Binder design against a bacterial methylated-DNA--[protein]-cysteine S-methyltransferase

A phenylalanine near the start of a helix is the landmark of this site on the target, a bacterial DNA repair enzyme called methylated-DNA--[protein]-cysteine S-methyltransferase. Around it lie small nonpolar residues, glutamines and several basic side chains. The binder is a 79-residue helical minibinder. All structures here are computed, and each effect on binding is a judgement from a modelled interface, with nothing measured.

Target sequence: MANAKLKIDWAKYTPFQQKVYRAILKIPKGRVLTYGQVARKIGSPKAARAIGQAMKQNQDAPAIPCHRVVASNGLGGYSASGGLKRKLKLLKKEGYKK

Starting binder: SEKEEIKRLLDEFFNWMRKIYNIAMVKPTPKNKKAKDRAEKVDDELEEMEKNGTLTVEKIKILIEKLKKIHEELVKLNQ

Folding the sequences together gives this model.
Amino acid sequence: MANAKLKIDWAKYTPFQQKVYRAILKIPKGRVLTYGQVARKIGSPKAARAIGQAMKQNQDAPAIPCHRVVASNGLGGYSASGGLKRKLKLLKKEGYKK
Amino acid sequence: SEKEEIKRLLDEFFNWMRKIYNIAMVKPTPKNKKAKDRAEKVDDELEEMEKNGTLTVEKIKILIEKLKKIHEELVKLNQ
Repeated sequence: MANAKLKIDWAKYTPFQQKVYRAILKIPKGRVLTYGQVARKIGSPKAARAIGQAMKQNQDAPAIPCHRVVASNGLGGYSASGGLKRKLKLLKKEGYKK
Repeated sequence: SEKEEIKRLLDEFFNWMRKIYNIAMVKPTPKNKKAKDRAEKVDDELEEMEKNGTLTVEKIKILIEKLKKIHEELVKLNQ
């Protein structure tokens, strides 16, 4: 199989990272989830901010599409830092409409 | 600056949260789930301080020490 997703060397990631990234791989192009929604999908509803740090550690972007995970209004100032505008630009290229 | 130190300590805090999740999510025994819940209560304390504008370098360091103890307990529980 020549799909970029099948070439990810998962052994370099911790168990938490793998669980997060595998959930993110299921987000279709043109769609998004919030950090809280990803946290619920991996069975740890309160993990949203720890997921944010795991996103910074993604070495396989864009094959692991962390740009499809966005902050919600309820996450506060810490999680909103960095490239939200850049994420929105990438999402628009993928067909995402707010 | 103090803003940079707080930012660095927040990164460290969530790195400890990830270490706890790496044990508790791989082996979700009742005791491991209870330790995970304790860590999430520490994160609730941090979130409240952020919302109220009362977060300090000293307070983050105290919360990090709480997480280190929870992590140590998780390591011992899973030997």

At the start, the binder's first helix lays R18, Y21, N22 and M25 against target F16, and its second helix offers acidic side chains to target K46 and R49. Every mutation is in the binder and is made on the running best, initially the starting sequence.

Design 1. Applied to this binder, N22S+N52D is predicted to benefit binding. Like the asparagine, S22 hydrogen bonds to target T14 and the backbone of target F16, but it packs against target P15 instead of F16. A small hydroxyl plausibly suits this spot, where a target helix begins and backbone groups are exposed. Binder position 52 has no lasting contact in either form, while binder D43 gains packing on target R49. The two mutations share the credit, and this becomes the running best.

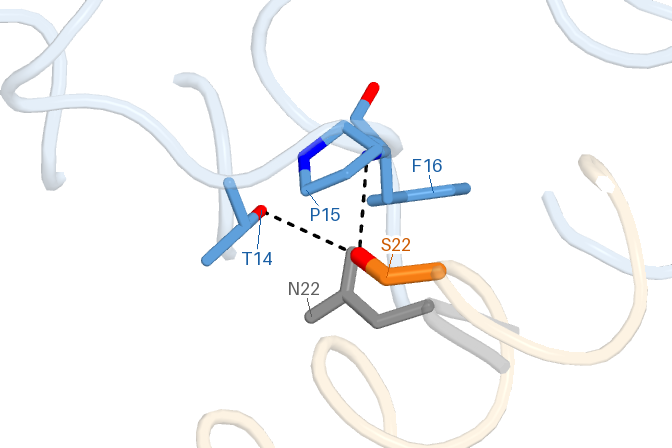
N22S beside target T14, P15 and F16, with the old side chain gray, the new one orange and target residues blue. In every panel, a dashed line is a polar contact in that particular model; the text follows the consensus of the predictions, so the two can differ.

Design 2. After M25W+E47W, the binder is expected to hold the target far more loosely than the running best does. Binder M25 nestles among target F16, K19, I42 and S44, and binder E47 rests on target R49. With two tryptophans, no reliable bound arrangement emerges. A rigid indole may be too bulky where methionine can bend to fit, though either mutation could be responsible.

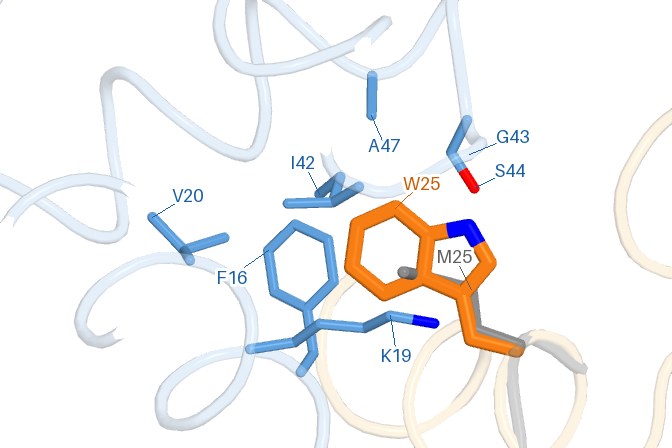
M25W laid onto the earlier design's pose, near target F16, K19, I42 and S44.

Design 3. With E47D+E50Y included, the binder is predicted to fall far short of the running best. Both binder glutamates engage target R49, E47 by packing and E50 through a salt bridge. The variant shortens one and removes the charge of the other, and its placement becomes uncertain. The arginine probably prefers acids long enough to reach it.

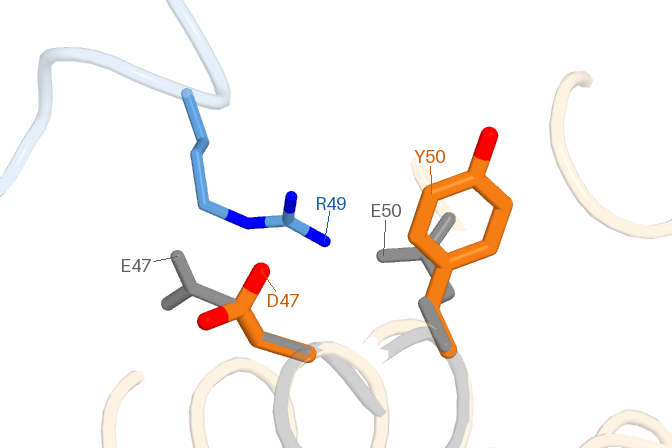
E47D and E50Y laid onto the earlier design's pose, with target R49.

Design 4. D43E is predicted to be detrimental to binding. Binder D43 packs against target R49 and forms a salt bridge with it. Glutamate keeps the charge and adds just one methylene, yet the complex can no longer be modelled with confidence. The carboxylate may be poorly placed at that extra distance.

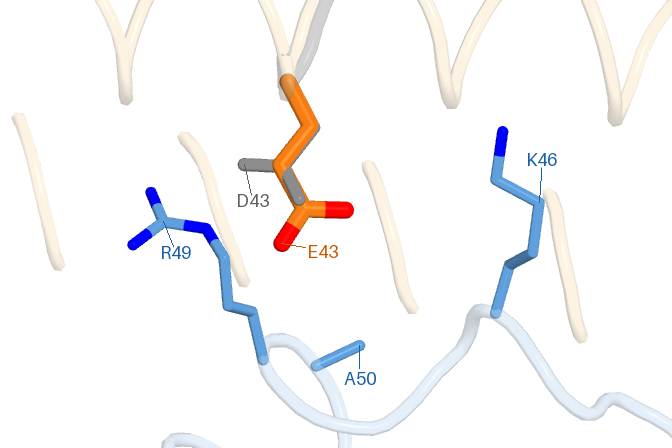
D43E laid onto the earlier design's pose, near target K46, R49 and A50.

Design 5. After N15E+E40R, the modelled hold on the target is much weaker than that of the running best. Binder N15 only grazes target Q57, while binder E40 lies against target K46. The variant finds no dependable docking position. Putting an arginine beside that lysine is the likelier problem, as the charges repel, but it is not tested alone.

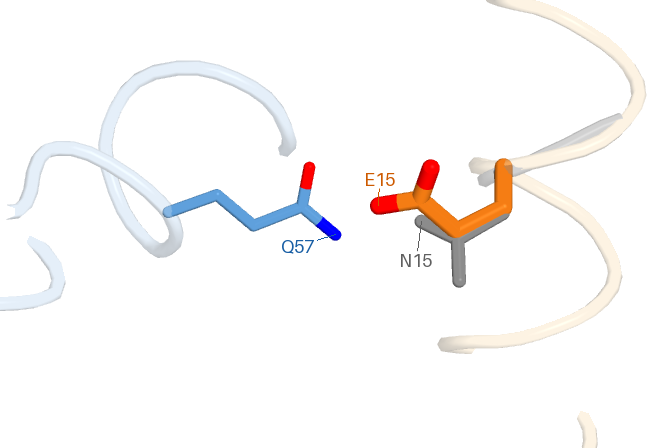
N15E laid onto the earlier design's pose, with target Q57.

Design 6. As long as D11Y+S22F is included, the binder is expected to underperform the running best by a wide margin. In the running best, binder D11 just brushes target Q53, whereas binder S22 hydrogen bonds to target T14 and the F16 backbone. Phenylalanine cannot make those bonds and needs much more room, which may explain why the binding mode is now unresolved. The tyrosine could also contribute.

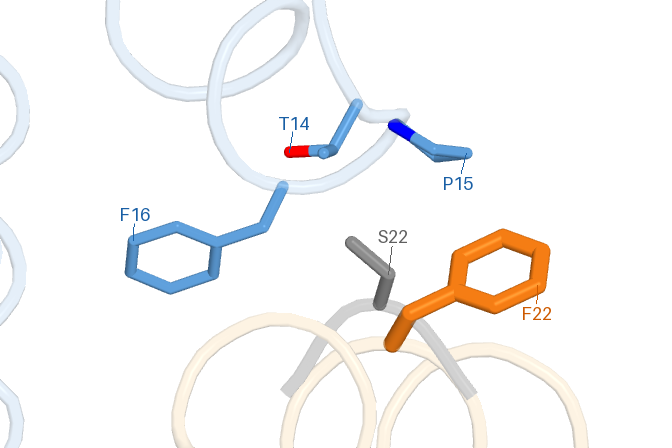
S22F with target T14, P15 and F16.

Design 7. Applied to this binder, P28K is predicted to be neutral for binding. Binder P28 sits in a loop and has no regular contact with the target. The lysine brings a positive charge near target K19 at no evident cost, perhaps because a flexible side chain at the rim can turn toward solvent. The mutation is not kept.

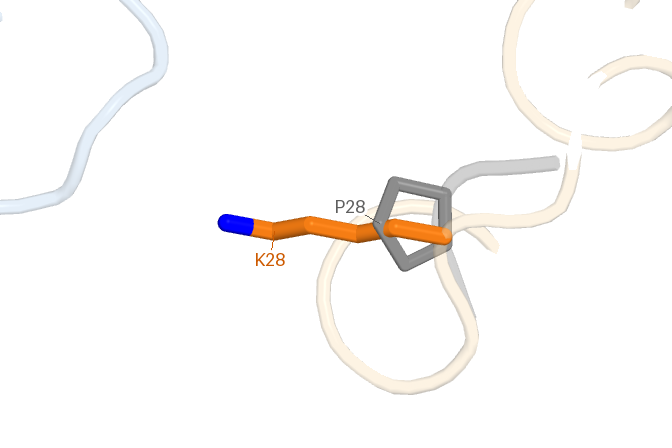
P28K, with no target residue close enough to be drawn.

Design 8. After F14E+E40W, the predicted grip is far looser than that of the running best. Binder F14 covers target R49, A50 and Q53, and binder E40 leans on target K46. The variant trades the first for a charge and the second for a bulky ring, and no trustworthy complex results. Any attraction between the new glutamate and target R49 is apparently too little to compensate.

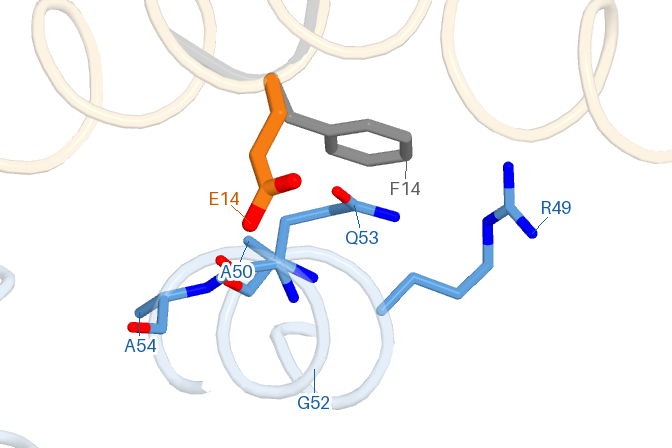
F14E laid onto the earlier design's pose, near target R49, A50 and Q53.

Design 9. With F14K included, the binder is computed to trail the running best badly. The ring that spans target R49, A50 and Q53 is gone, and this change alone leaves the binder without a well-defined place on the target. Lysine may be repelled by the arginine, but glutamate also does poorly here in design 8. The simplest reading of both is that the position needs a broad nonpolar surface.

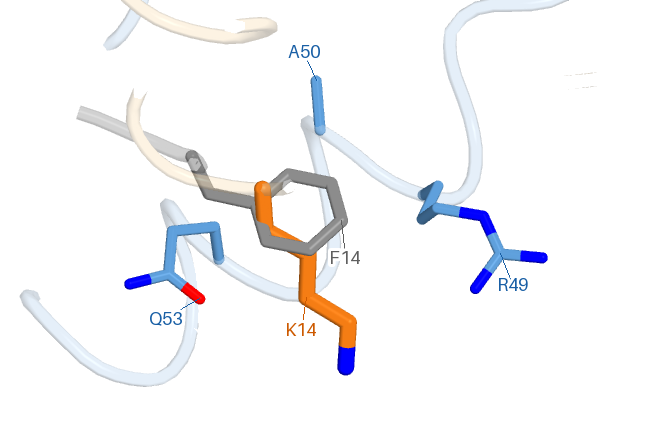
F14K with target R49, A50 and Q53.

Design 10. Y21I is predicted to be strongly detrimental to binding. Binder Y21 packs against target F16 and over the small side chains of target A47 and A50. With isoleucine, the model cannot place the binder reliably. Being hydrophobic is evidently not enough, and a short, branched side chain probably fails to fill the space that the flat ring occupies.

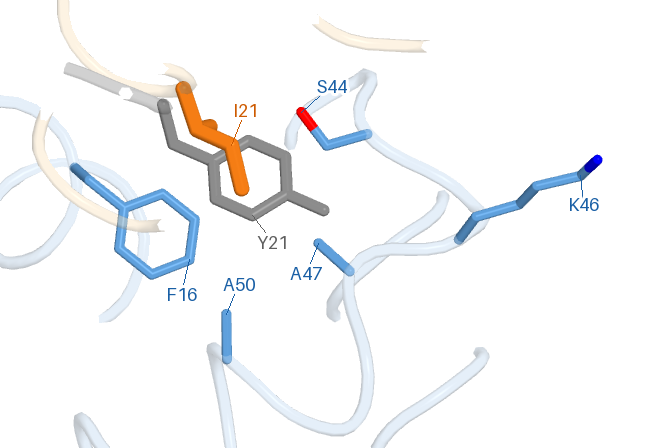
Y21I with target F16, A47 and A50.

Design 11. After S22N+E50I, the binder is expected to hold on far more loosely than the running best does. The serine's contacts with target T14, P15 and F16 and the glutamate's salt bridge to target R49 give way to an uncertain interface. Asparagine makes similar hydrogen bonds in the starting binder, so suspicion falls mainly on losing the acid at binder position 50, as also happens in design 3.

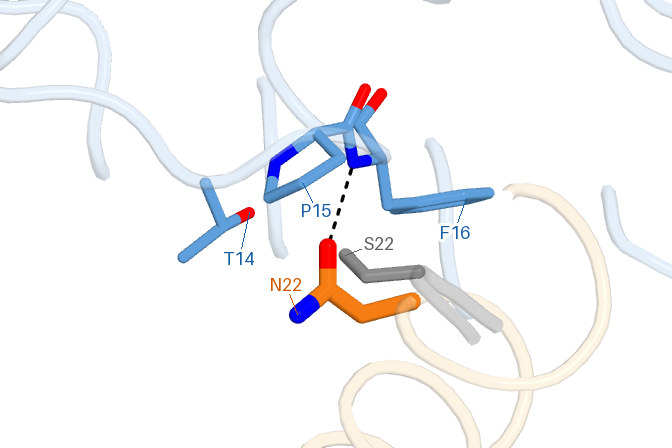
S22N with target T14, P15 and F16.

Design 12. As long as M25L+E47V is included, the binder is predicted to underperform the running best, and it again lacks a convincing bound position. Leucine stays nonpolar but may not reach across target F16, K19, I42 and S44 as methionine does. Valine removes a long acidic side chain from beside target R49. The two effects cannot be separated.

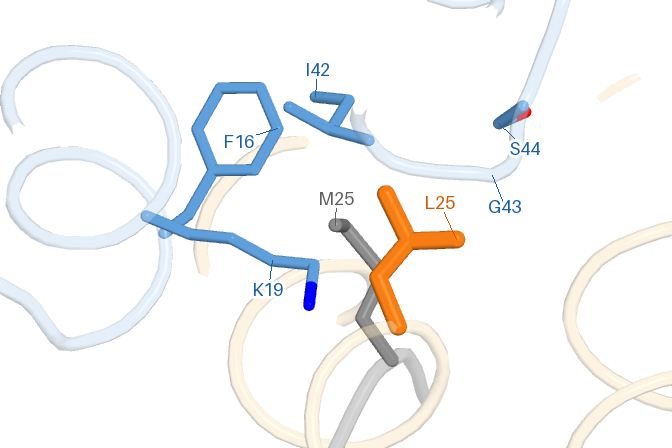
M25L with target F16, K19, I42 and S44.

Design 13. Applied to this binder, Y21Q+E40D is predicted to do major harm to binding. Glutamine replaces the ring lying on target F16, A47 and A50, and aspartate shortens the side chain resting on target K46. No clear binding geometry remains. Together with design 10, this suggests that the aromatic ring matters, although the aspartate may add to the loss.

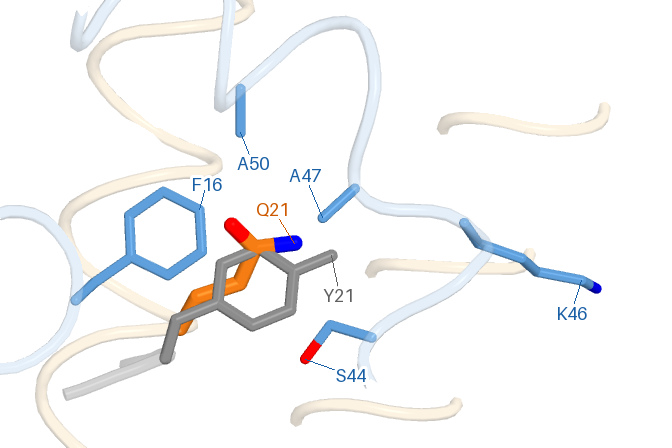
Y21Q with target F16, A47 and A50.

Design 14. After D43Q, the binder is predicted to hold the target far more tightly than the running best does. Binder position 43 gives up its packing and salt bridge with target R49 and instead hydrogen bonds to the backbone of target K46. Binder E47 shifts from packing on target R49 to a salt bridge with it, and binder D11 gains a hydrogen bond to target Q53. Glutamate has the same reach but fares worse in design 4, so the amide is the likely key: it can donate a hydrogen bond, and it may ease the crowding of acids around the arginine. This becomes the running best.

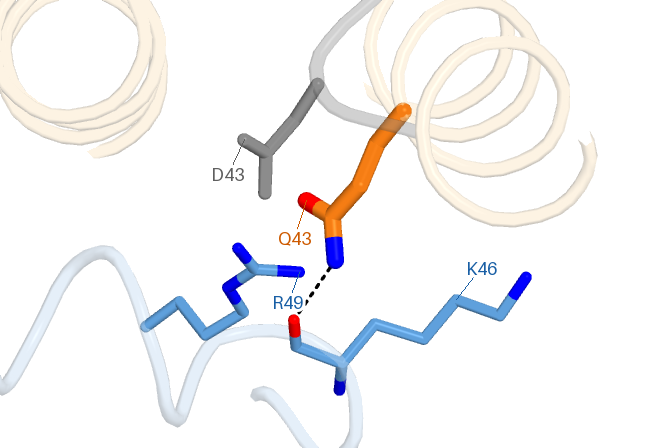
D43Q with target K46 and R49.

Design 15. With M17G+R18K included, the binder is expected to lag far behind the running best. Binder M17 makes only glancing contact with target A50, while binder R18 hydrogen bonds to target T14 and Q57 and packs on target F16 and Q57. The variant has no settled position on the target. Lysine may not reproduce the arginine's contacts, or glycine may weaken the helix and remove support that methionine gives the binder's fold.

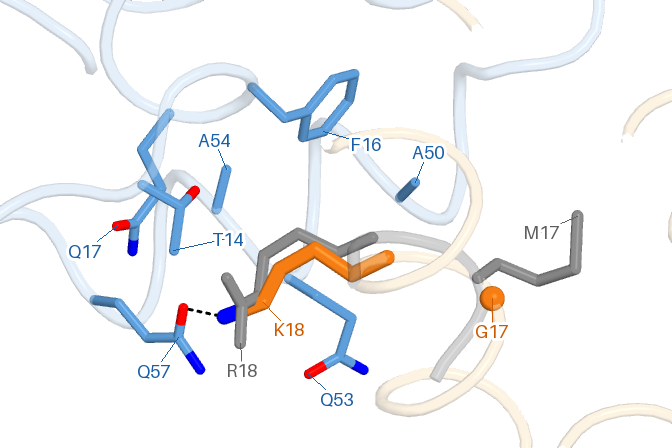
M17G and R18K with target T14, F16, A50 and Q57.

Design 16. D11Q+D44L is predicted to be detrimental to binding. Binder D11 has a hydrogen bond to target Q53 and a salt bridge to target K56, whereas glutamine only skims both. Binder D44 has a salt bridge to target K46, whereas leucine makes no lasting contact. Losing two charge pairs on a basic surface is a plausible cause, though their shares are unknown.

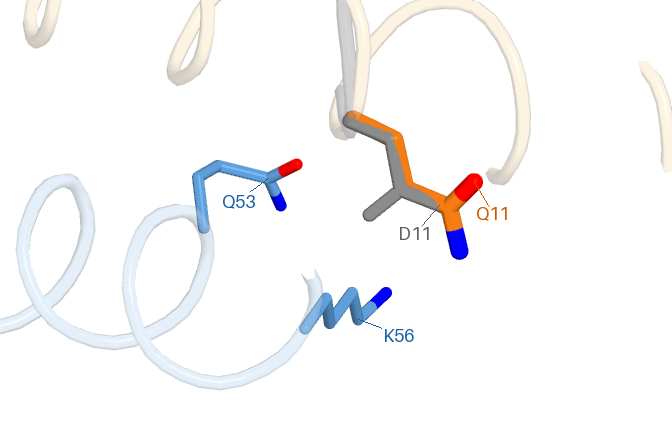
D11Q with target Q53 and K56.

Design 17. After R18G+D37K, the modelled hold is tighter than that of the running best. Glycine gives up the arginine's hydrogen bonds to target T14 and Q57 and only grazes target F16 and A50. Binder position 37 has no steady contact in either form. Elsewhere packing is gained, by binder D11 on target Q53, binder F14 on target A50 and binder S22 on target P15. Removing a long side chain may let the helix settle closer, though neither mutation is tested alone. The arginine's contacts thus look dispensable, which points to M17G, or the lysine itself, in design 15. This becomes the running best.

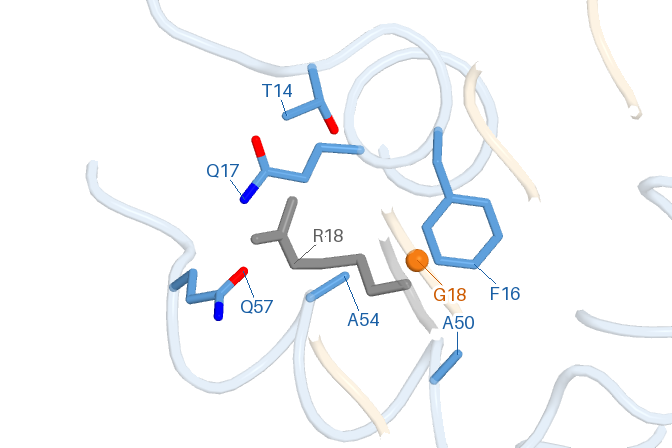
R18G with target T14, F16, A50 and Q57.

Design 18. As long as E40M+E47N is included, the binder is predicted to underperform the running best. Methionine still packs on target K46 but offers it no opposite charge, and asparagine scarcely reaches target R49, where binder E47 has a salt bridge. On the other helix, binder Y21 loses contact with target S44, and binder M25 with target I42 and S44. The acids may help to seat the whole binder.

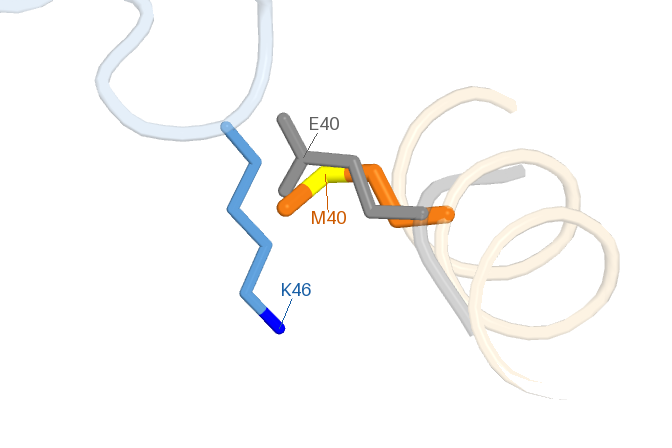
E40M with target K46.

The best overall is design 17, which carries R18G+N22S+D37K+D43Q+N52D. Its interface is modelled with confidence, and it is predicted to bind far better than the starting binder.

Final binder: SEKEEIKRLLDEFFNWMGKIYSIAMVKPTPKNKKAKKRAEKVQDELEEMEKDGTLTVEKIKILIEKLKKIHEELVKLNQ

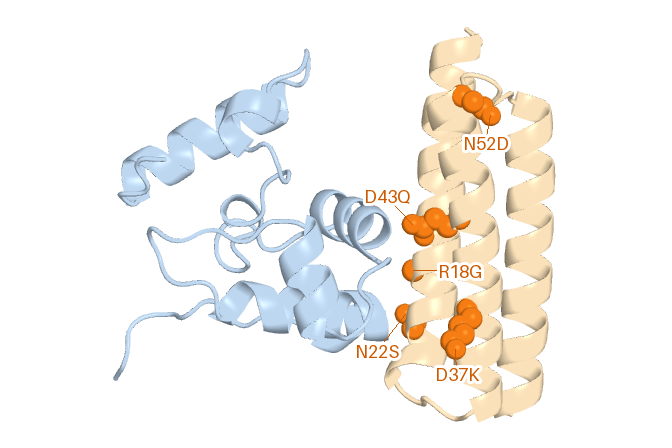
The whole final complex, with the target pale blue, the binder pale orange and side chains that differ from the start as orange spheres.

For this target, the predictions favor a nonpolar centre on the binder's first helix: aromatic F14 over target R49 and A50, aromatic Y21 against target F16, S44, A47 and A50, and flexible M25 among target F16, K19, I42 and S44. The evidence is firmest for binder positions 14 and 21, where single mutations are predicted to be very costly. Beside these, the favored binder has a small polar side chain at 22 to hydrogen bond with target T14 and the F16 backbone, and it needs no side chain at 18.

Around that centre, the predictions favor acids facing the target's basic residues: binder D11 for target K56, binder E40 and D44 for target K46, and binder E47 and E50 for target R49. Most of this support comes from paired mutations. Binder position 43 is the exception, where a neutral glutamine reaching the backbone of target K46 is preferred to either acid. The predictions argue against replacing the two aromatic rings and, less directly, against bulky rings at binder positions 22 and 25, shortening or neutralizing the acids that pair with the target, and placing positive charge against target K46 or R49.